The binder covered a patch made mostly of loops on the surface of 2-iminobutanoate/2-iminopropanoate deaminase from Pseudomonadota, where a leucine and a tyrosine lay among largely polar neighbours. All structures and effects on binding described here came from prediction and are plausible estimates at best, not measurements.

Target sequence: MKNDVRLVDSHTHDRPFSHASIVGPWIFTKGTAGYNPETGQFPLYIRDQTSQCMKNLANILKECDATFADVVKVNVYLVNVDDYDAVNEVYLKAMNGHKPARCCVGVAALPSKNENMKIEMIAYKKELA

Starting sequence of the 63-residue minibinder: MSAALLDQLRRNQRERLAEGFRPPDKQSLYEDAVARMSPEDRRLPAEQDSRELIAVLDEVWRQ

In silico complex, binder last:
């Protein structure tokens, strides 16, 4: 059985996780928040925070030579489930018509102050195998 | 406390709008407020309850 795991961007920071793990054709992104590295903050408004989150995810997938079209599973975590419709509007636009299986749940908290949502994705890209 | 920071943000952004600043959206209004703070103070808004910041910025925006 082959079990080589490739860790994406594991050496560019001191956080205890990588941007993604790749096993054969399978890509597993980290839980990704709407943190804006240019401002050093989370956007205050949920639609803007979700937009930044999707940009961050797109960049992670690009590091894996993948796009949203390769995504097969999505988990969405909301601190406030009343944000569901607003998050969906931004998410659907960023996914550009691709509708993979998804779970969305409310959570009691996320690790960072003003982090109001987080997304992780599983993608499949045959060329990576 | 956070009341002083919220009052400062309210006054500053009202003055900015009165001077002709026209941000394209509420997030841009907030980011302008943060950018005008001293470098050491720019972390203070992220330490506040976001709902209180939103309430102040929404108030200013409706002007």
């Amino acid at each position: 059985m082959k079990n080589d795991v490739r860790l994406v961007d594991s050496h560019t920071h001191d956080r205890p996780f990588s941007h993604a793990s790749i096993v054969g054709p399978w890509i597993f992104t980290k839980g990704t928040a709407g943190y804006n590295p240019e401002t050093g903050q989370f956007p205050l408004y949920i639609r803007d925070q979700t937009s930044q989150c999707m940009k961050n995810l797109a960049n992670i997938l690009k590091e894996c030579d993948a796009t949203f079209a390769d995504v097969v599973k999505v988990n969405v975590y909301l601190v406030n489930v009343d944000d569901y419709d607003a998050v969906n509007e931004v998410y659907l636009k960023a996914m550009n018509g691709h509708k993979p299986a998804r779970c969305c749940v409310g959570v009691a908290a996320l690790p960072s102050k003003n982090e109001n949502m987080k997304i992780e994705m599983i993608a499949y890209k045959k060329e990576l195998a | 406390m956070s009341a002083a920071l919220l009052d400062q943000l309210r006054r500053n952004q009202r003055e900015r709008l009165a001077e002709g600043f026209r941000p394209p959206d509420k997030q841009s209004l907030y980011e302008d407020a943060v950018a005008r703070m001293s470098p050491e103070d720019r972390r203070l808004p992220a330490e506040q309850d976001s709902r209180e910041l939103i309430a102040v910025l929404d108030e200013v925006w409706r002007q």

The patch comprised target loop residues N36, T39, G40, Q41, P43, L44, Y45, K113 and N114, together with helical D48. The binder faced it with helix 2 (K26, Q27, Y30), helix 3 (R42, A46) and helix 4 (S50, L53, I54, D58). Each design was made from, and compared with, the baseline, meaning the best-ranked sequence up to that point.

## Design 1: Q48T

Q48T was predicted to be helpful and entered the baseline. In the binder loop before helix 4, glutamine had only grazed target K113 and N114, whereas threonine formed a hydrogen bond to N114 through its own backbone. The shorter, branched side chain may have favored a loop shape that presented the main chain to the target.

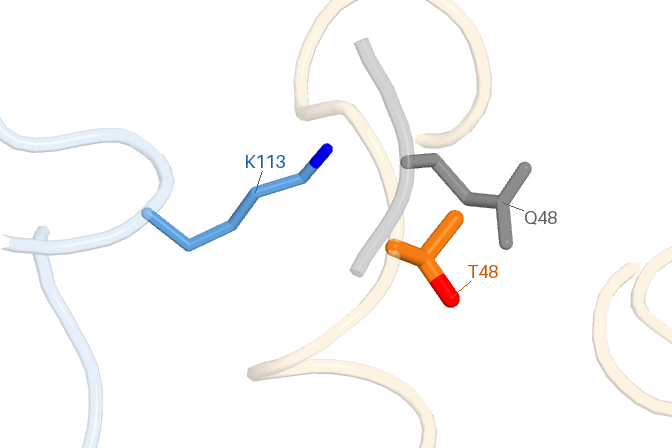
Binder substitution Q48T near target K113, with the old side chain in gray, the new one in orange and the target in blue. The close-ups each come from a single predicted structure, whose polar contacts are dashed; only those that persist from model to model count as bonds in the text.

## Design 2: K26P and L57V

With K26P and L57V together, the modelled interface deteriorated sharply. Binder K26 in helix 2 and L57 in helix 4 had both rested against target Y45, and the variant could not be placed reliably. Shortening both may have left the tyrosine poorly covered, but their effects could not be separated.

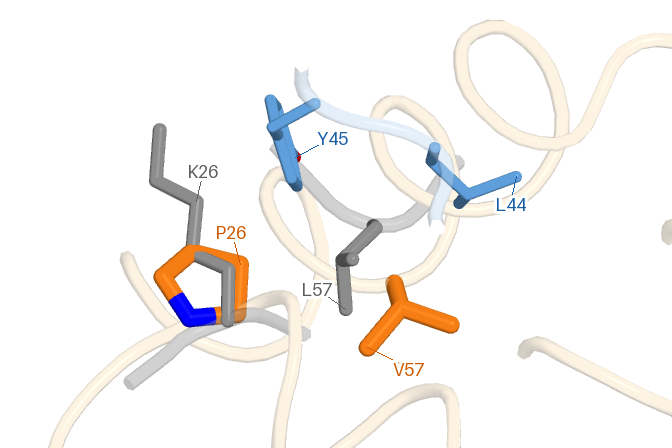
K26P and L57V laid onto the earlier pose, beside target L44 and Y45.

## Design 3: Q27E and T48M

Q27E with T48M was predicted to be very harmful. Binder Q27 had lain against target P43 and D48 and hydrogen-bonded to the backbone of L44, while binder T48 had bonded to target N114. No dependable binding mode remained. Glutamate lacks the amide's hydrogen-bond donor and would bring negative charge near target D48, although the methionine may also have contributed.

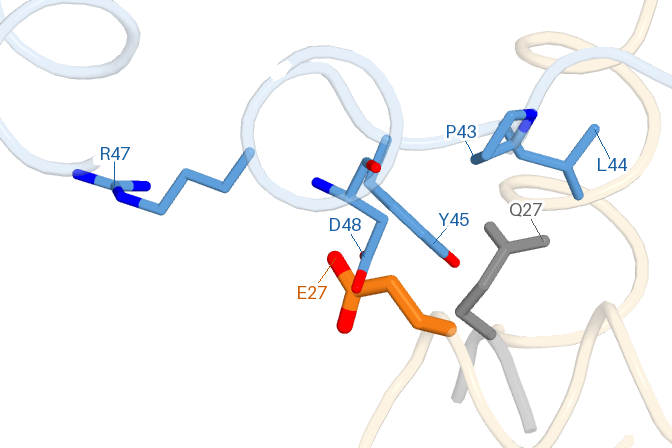
Q27E overlaid on the earlier pose, with target P43, L44, Y45, R47 and D48.

## Design 4: K26P

K26P alone made the modelled interface much worse. The lysine had leaned on target Y45, and with proline the binder's position became uncertain. Proline removes a long, flexible side chain and restricts the backbone at the start of helix 2, and either change could have mattered in this sequence.

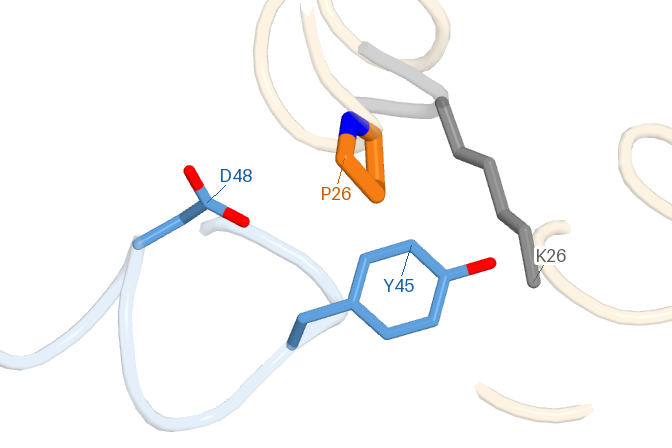
K26P superimposed on the earlier pose, near target Y45 and D48.

## Design 5: Q27I and V34T

Combining Q27I and V34T in helix 2 was predicted to be strongly harmful, and no convincing complex emerged. Isoleucine could not reproduce the side-chain hydrogen bond from binder Q27 to the backbone of target L44. Binder V34 had only brushed target Q41, which made Q27I the likelier cause, though it was not isolated.

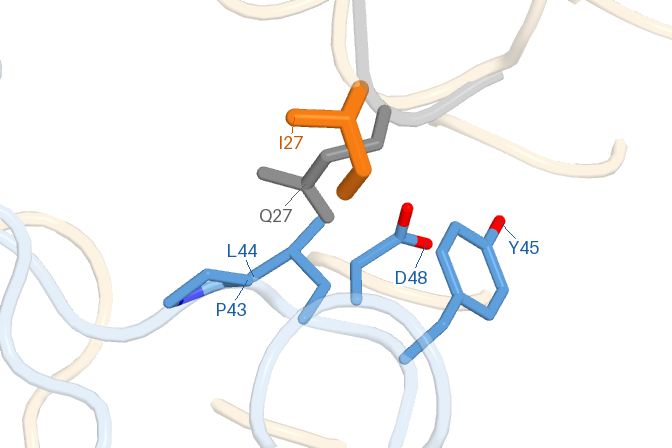
Q27I laid onto the earlier pose, among target P43, L44, Y45 and D48.

## Design 6: K26F

The modelled interface deteriorated greatly with K26F. An aromatic ring might seem a natural replacement for the lysine against target Y45, yet the variant had no well-defined placement. The rigid ring perhaps fitted poorly where lysine had been able to bend.

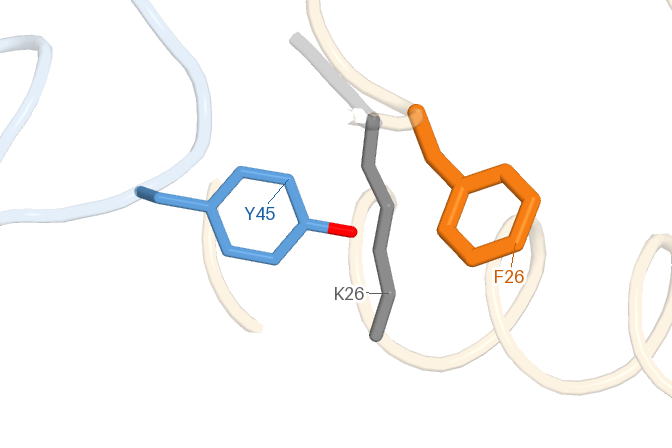
K26F overlaid on the earlier pose, next to target Y45.

## Design 7: D25Y and T48W

D25Y and T48W, both in binder loops, were together predicted to be very harmful. Binder D25 had sat near the like-charged target D48, and the backbone of binder T48 had bonded to target N114. Despite removal of the charge, the complex could not be modelled with confidence. Either bulky ring may have disturbed its loop enough to outweigh any relief of repulsion.

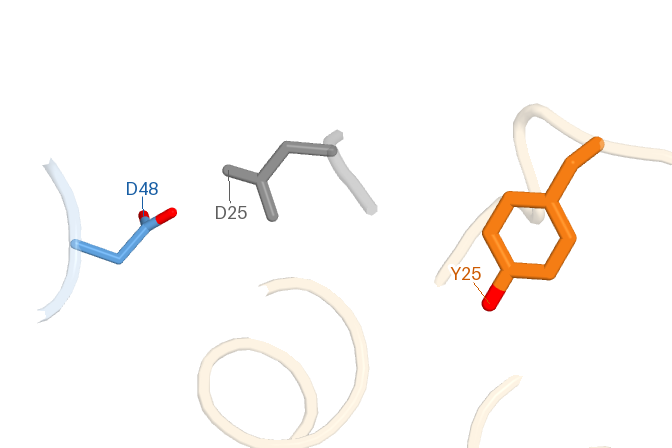
D25Y superimposed on the earlier pose, opposite target D48.

## Design 8: K26P and Y30D

Pairing K26P with Y30D caused a large deterioration in the modelled interface, leaving no trustworthy arrangement. Binder K26 had contacted target Y45, while binder Y30 had hydrogen-bonded to target Q41 and lain against Q41 and L44. Aspartate offers neither the reach nor the ring of tyrosine, but K26P alone had already been damaging, so the cost of Y30D remained unknown.

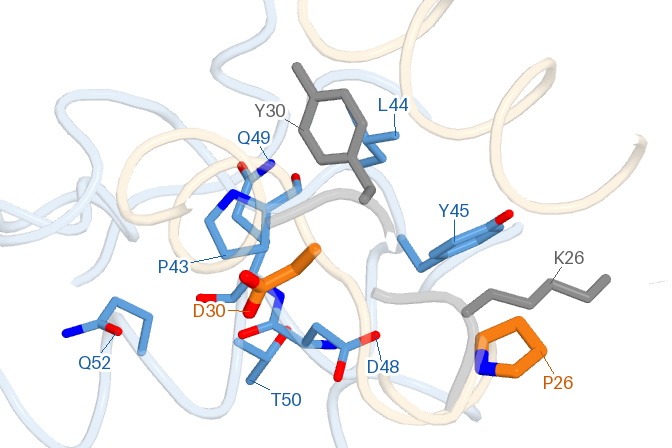
Y30D and K26P laid onto the earlier pose, with target residues including P43, L44, Y45 and D48.

## Design 9: L53Y

L53Y was predicted to be highly harmful. The helix 4 leucine had made a nonpolar contact with target L44, and the tyrosine variant found no reliable position. A larger ring with a polar tip probably suited this leucine-to-leucine contact badly.

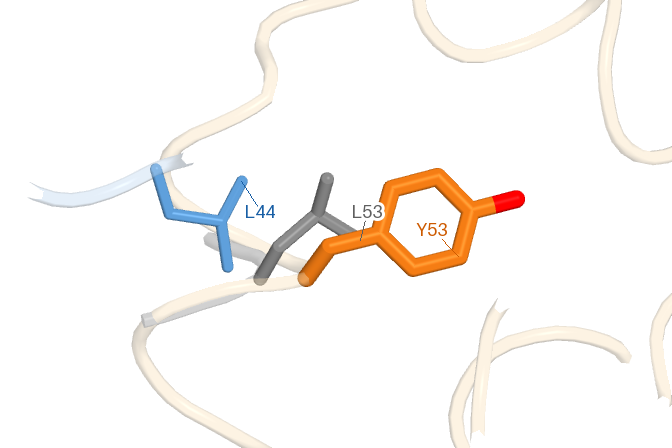
L53Y overlaid on the earlier pose, against target L44.

## Design 10: K26P and P45A

With K26P and P45A, the modelled interface improved, and both joined Q48T in the baseline. Binder P26 rested on target Y45 as the lysine had. In helix 3, binder P45 had skimmed target Q41 and N114, and alanine kept only the light contact with Q41. The gains lay elsewhere: binder Q27 hydrogen-bonded to the backbone of target Y45, and binder A46 and S50 settled against target Q41 and L44, respectively.

This design differed from design 4 only by P45A, so the effect of proline at binder position 26 depended on its context. Freeing the helix 3 backbone may have let the binder seat itself better. P45A was not tried alone, leaving open whether P26 helped or was merely tolerated.

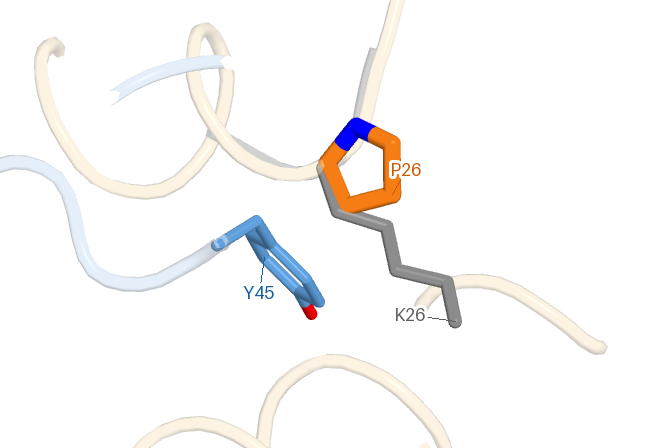
K26P beside target Y45.

## Design 11: T48L and S50N

T48L with S50N was predicted to be harmful. Both binder positions kept their backbone hydrogen bonds to target N114. N50 also retained serine's packing against target L44 and N114, and added hydrogen bonds to N114 and the backbone of P43. However, binder Q27 lost its bond to the backbone of target Y45. The local gains may have come with a shift in the binder's seating, for which either substitution could have been responsible.

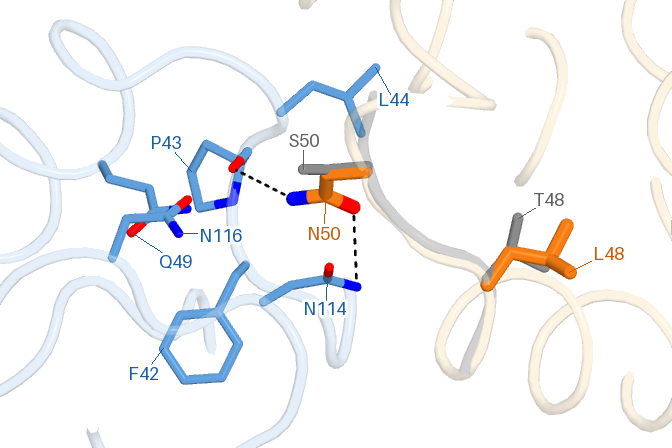
S50N and T48L with target F42, P43, L44, Q49, N114 and N116.

## Design 12: S50V

S50V made the modelled interface deteriorate severely. Like serine, valine at the start of helix 4 touched target L44 and N114 and bonded to N114 through its backbone. Farther away, binder Y30 and A46 lost their packing against target Q41, suggesting that the extra bulk nudged the binder out of position.

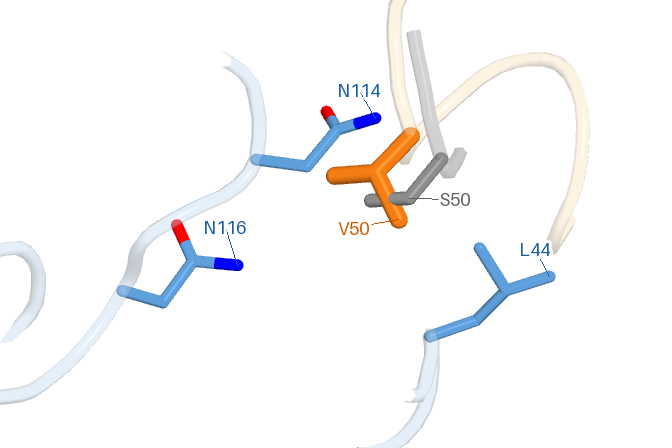
S50V among target L44, N114 and N116.

## Design 13: D49L

D49L was predicted to be very harmful, and the binding mode became uncertain. Binder D49 had made only glancing contact with target K113 and N114, so the contacts did not explain the size of the effect. The aspartate may have stabilized the turn into helix 4 or complemented the lysine's charge.

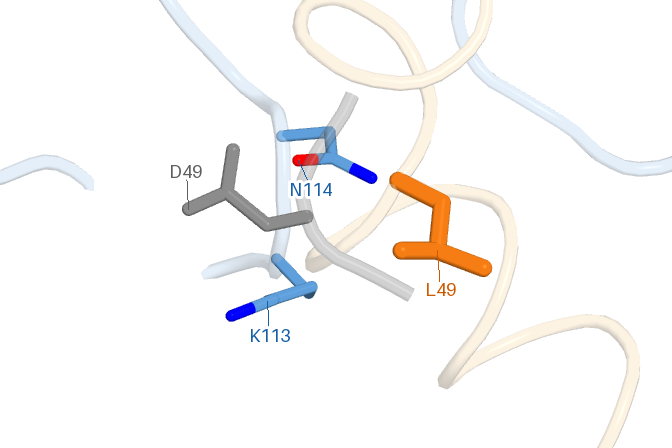
D49L laid onto the earlier pose, near target K113 and N114.

## Design 14: D58P

A large deterioration of the modelled interface followed D58P. Binder D58 had hydrogen-bonded to target Y45, and the variant yielded no credible complex. Proline could not supply that bond and probably also distorted helix 4.

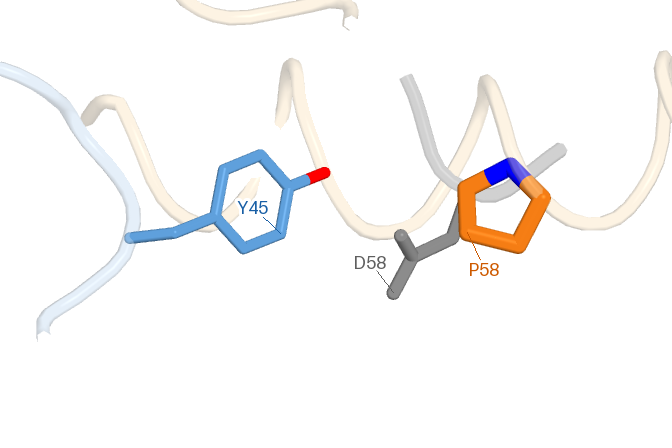
D58P superimposed on the earlier pose, beside target Y45.

## Design 15: E31Q and R42S

Together, E31Q and R42S were predicted to be strongly harmful. Binder E31 in helix 2 had rested on target T39, and R42 in helix 3 had scarcely reached target Q41. The variant could not be positioned with confidence. These modest contacts offered little explanation, and neither substitution could be singled out.

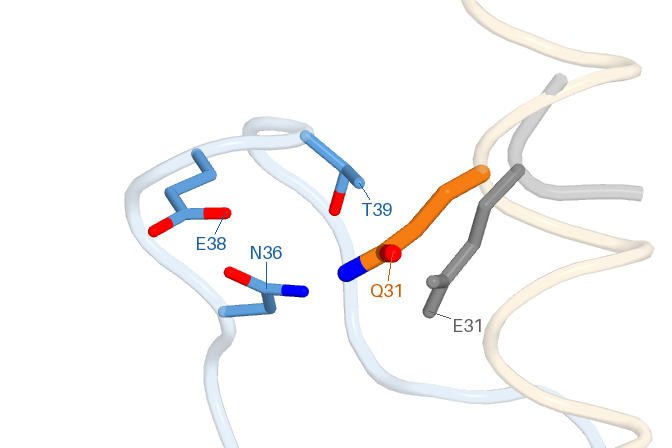
E31Q overlaid on the earlier pose, with target N36, E38 and T39.

## Design 16: R42H

R42H improved the modelled interface and was carried into the baseline. Where arginine had only grazed target Q41, histidine hydrogen-bonded to the backbone of target T39 and lay against G40 and Q41. Its compact, polar ring seemed well suited to a loop where glycine leaves the main chain accessible.

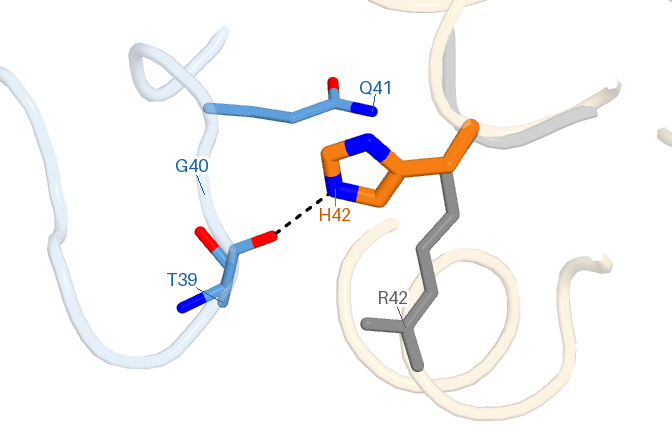
R42H alongside target T39, G40 and Q41.

## Design 17: I54M

I54M was predicted to be highly harmful. The helix 4 isoleucine had spanned target L44 and Y45, and methionine left the binder without a dependable placement. Both side chains are nonpolar, so the compact, branched shape of isoleucine probably mattered.

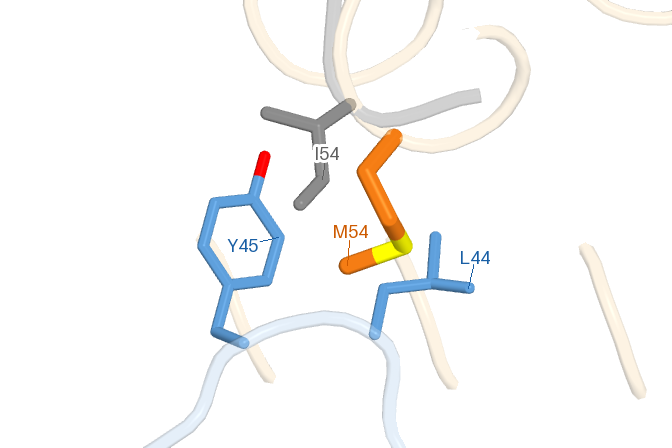
I54M laid onto the earlier pose, against target L44 and Y45.

## Design 18: A45Y

The modelled interface worsened greatly with A45Y. Binder A45 had lightly touched target Q41, and no reliable complex was obtained with tyrosine. So slight a contact explained little, although a large ring may have crowded helix 3 against the target loop.

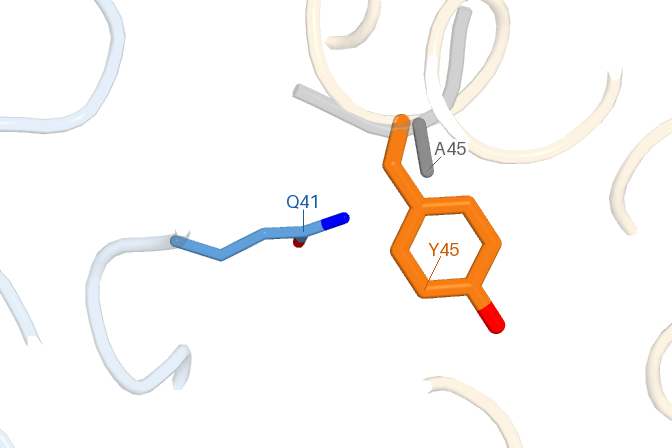
Binder substitution A45Y overlaid on the earlier pose, near target Q41.

## Design 19: S50N

S50N alone was predicted to be very harmful. Binder S50 had fitted against target L44 and N114, with a bond from its backbone to N114, whereas the variant's placement was uncertain. As in designs 11 and 12, a larger residue here fared worse than serine, consistent with limited room. The milder loss in design 11 could have reflected either T48L or the absence of R42H.

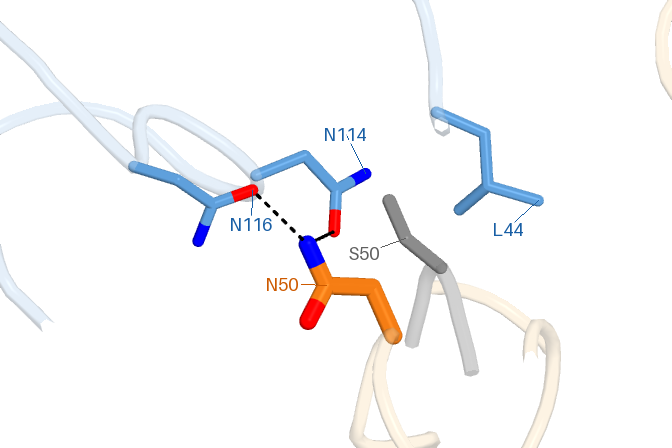
S50N with target L44, N114 and N116.

## The best design and the target's preferences

Design 16 ranked highest, carrying K26P, R42H, P45A and Q48T. Its interface was predicted with confidence, and it ranked far above the start.

Final sequence: MSAALLDQLRRNQRERLAEGFRPPDPQSLYEDAVARMSPEDHRLAAETDSRELIAVLDEVWRQ

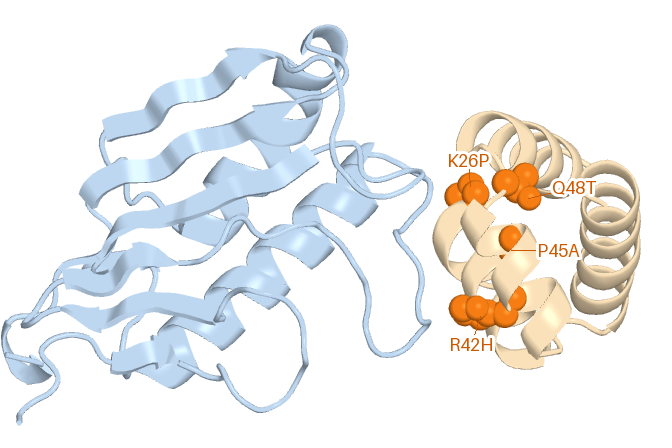
The whole final complex, with the target in pale blue, the binder in pale orange and side chains that differ from the start as orange spheres.

The predictions favored a close nonpolar fit around target L44 and Y45, supplied by leucine at binder position 53, isoleucine at 54 and the ring of Y30. Around this core they favored hydrogen-bonding side chains: binder Q27 for the backbone of target L44 and Y45, binder Y30 for target Q41, binder D58 for target Y45, and binder H42 for the backbone of target T39. Binder E31 and V34 added packing against target T39. Target N114 was engaged by the binder's main chain, with the small residues T48 and S50 preferred. Proline at binder position 26 was favored only in the company of alanine at 45.

The predictions disfavored added bulk at binder positions 50 and 53, aromatic rings at 26 and 45, methionine at 54, proline at 58 and leucine in place of D49. Replacing binder Q27 or Y30 also appeared unfavorable, although that evidence came only from paired substitutions. Overall, the models favored side chains that fitted the target's loops while leaving contacts elsewhere in the interface intact.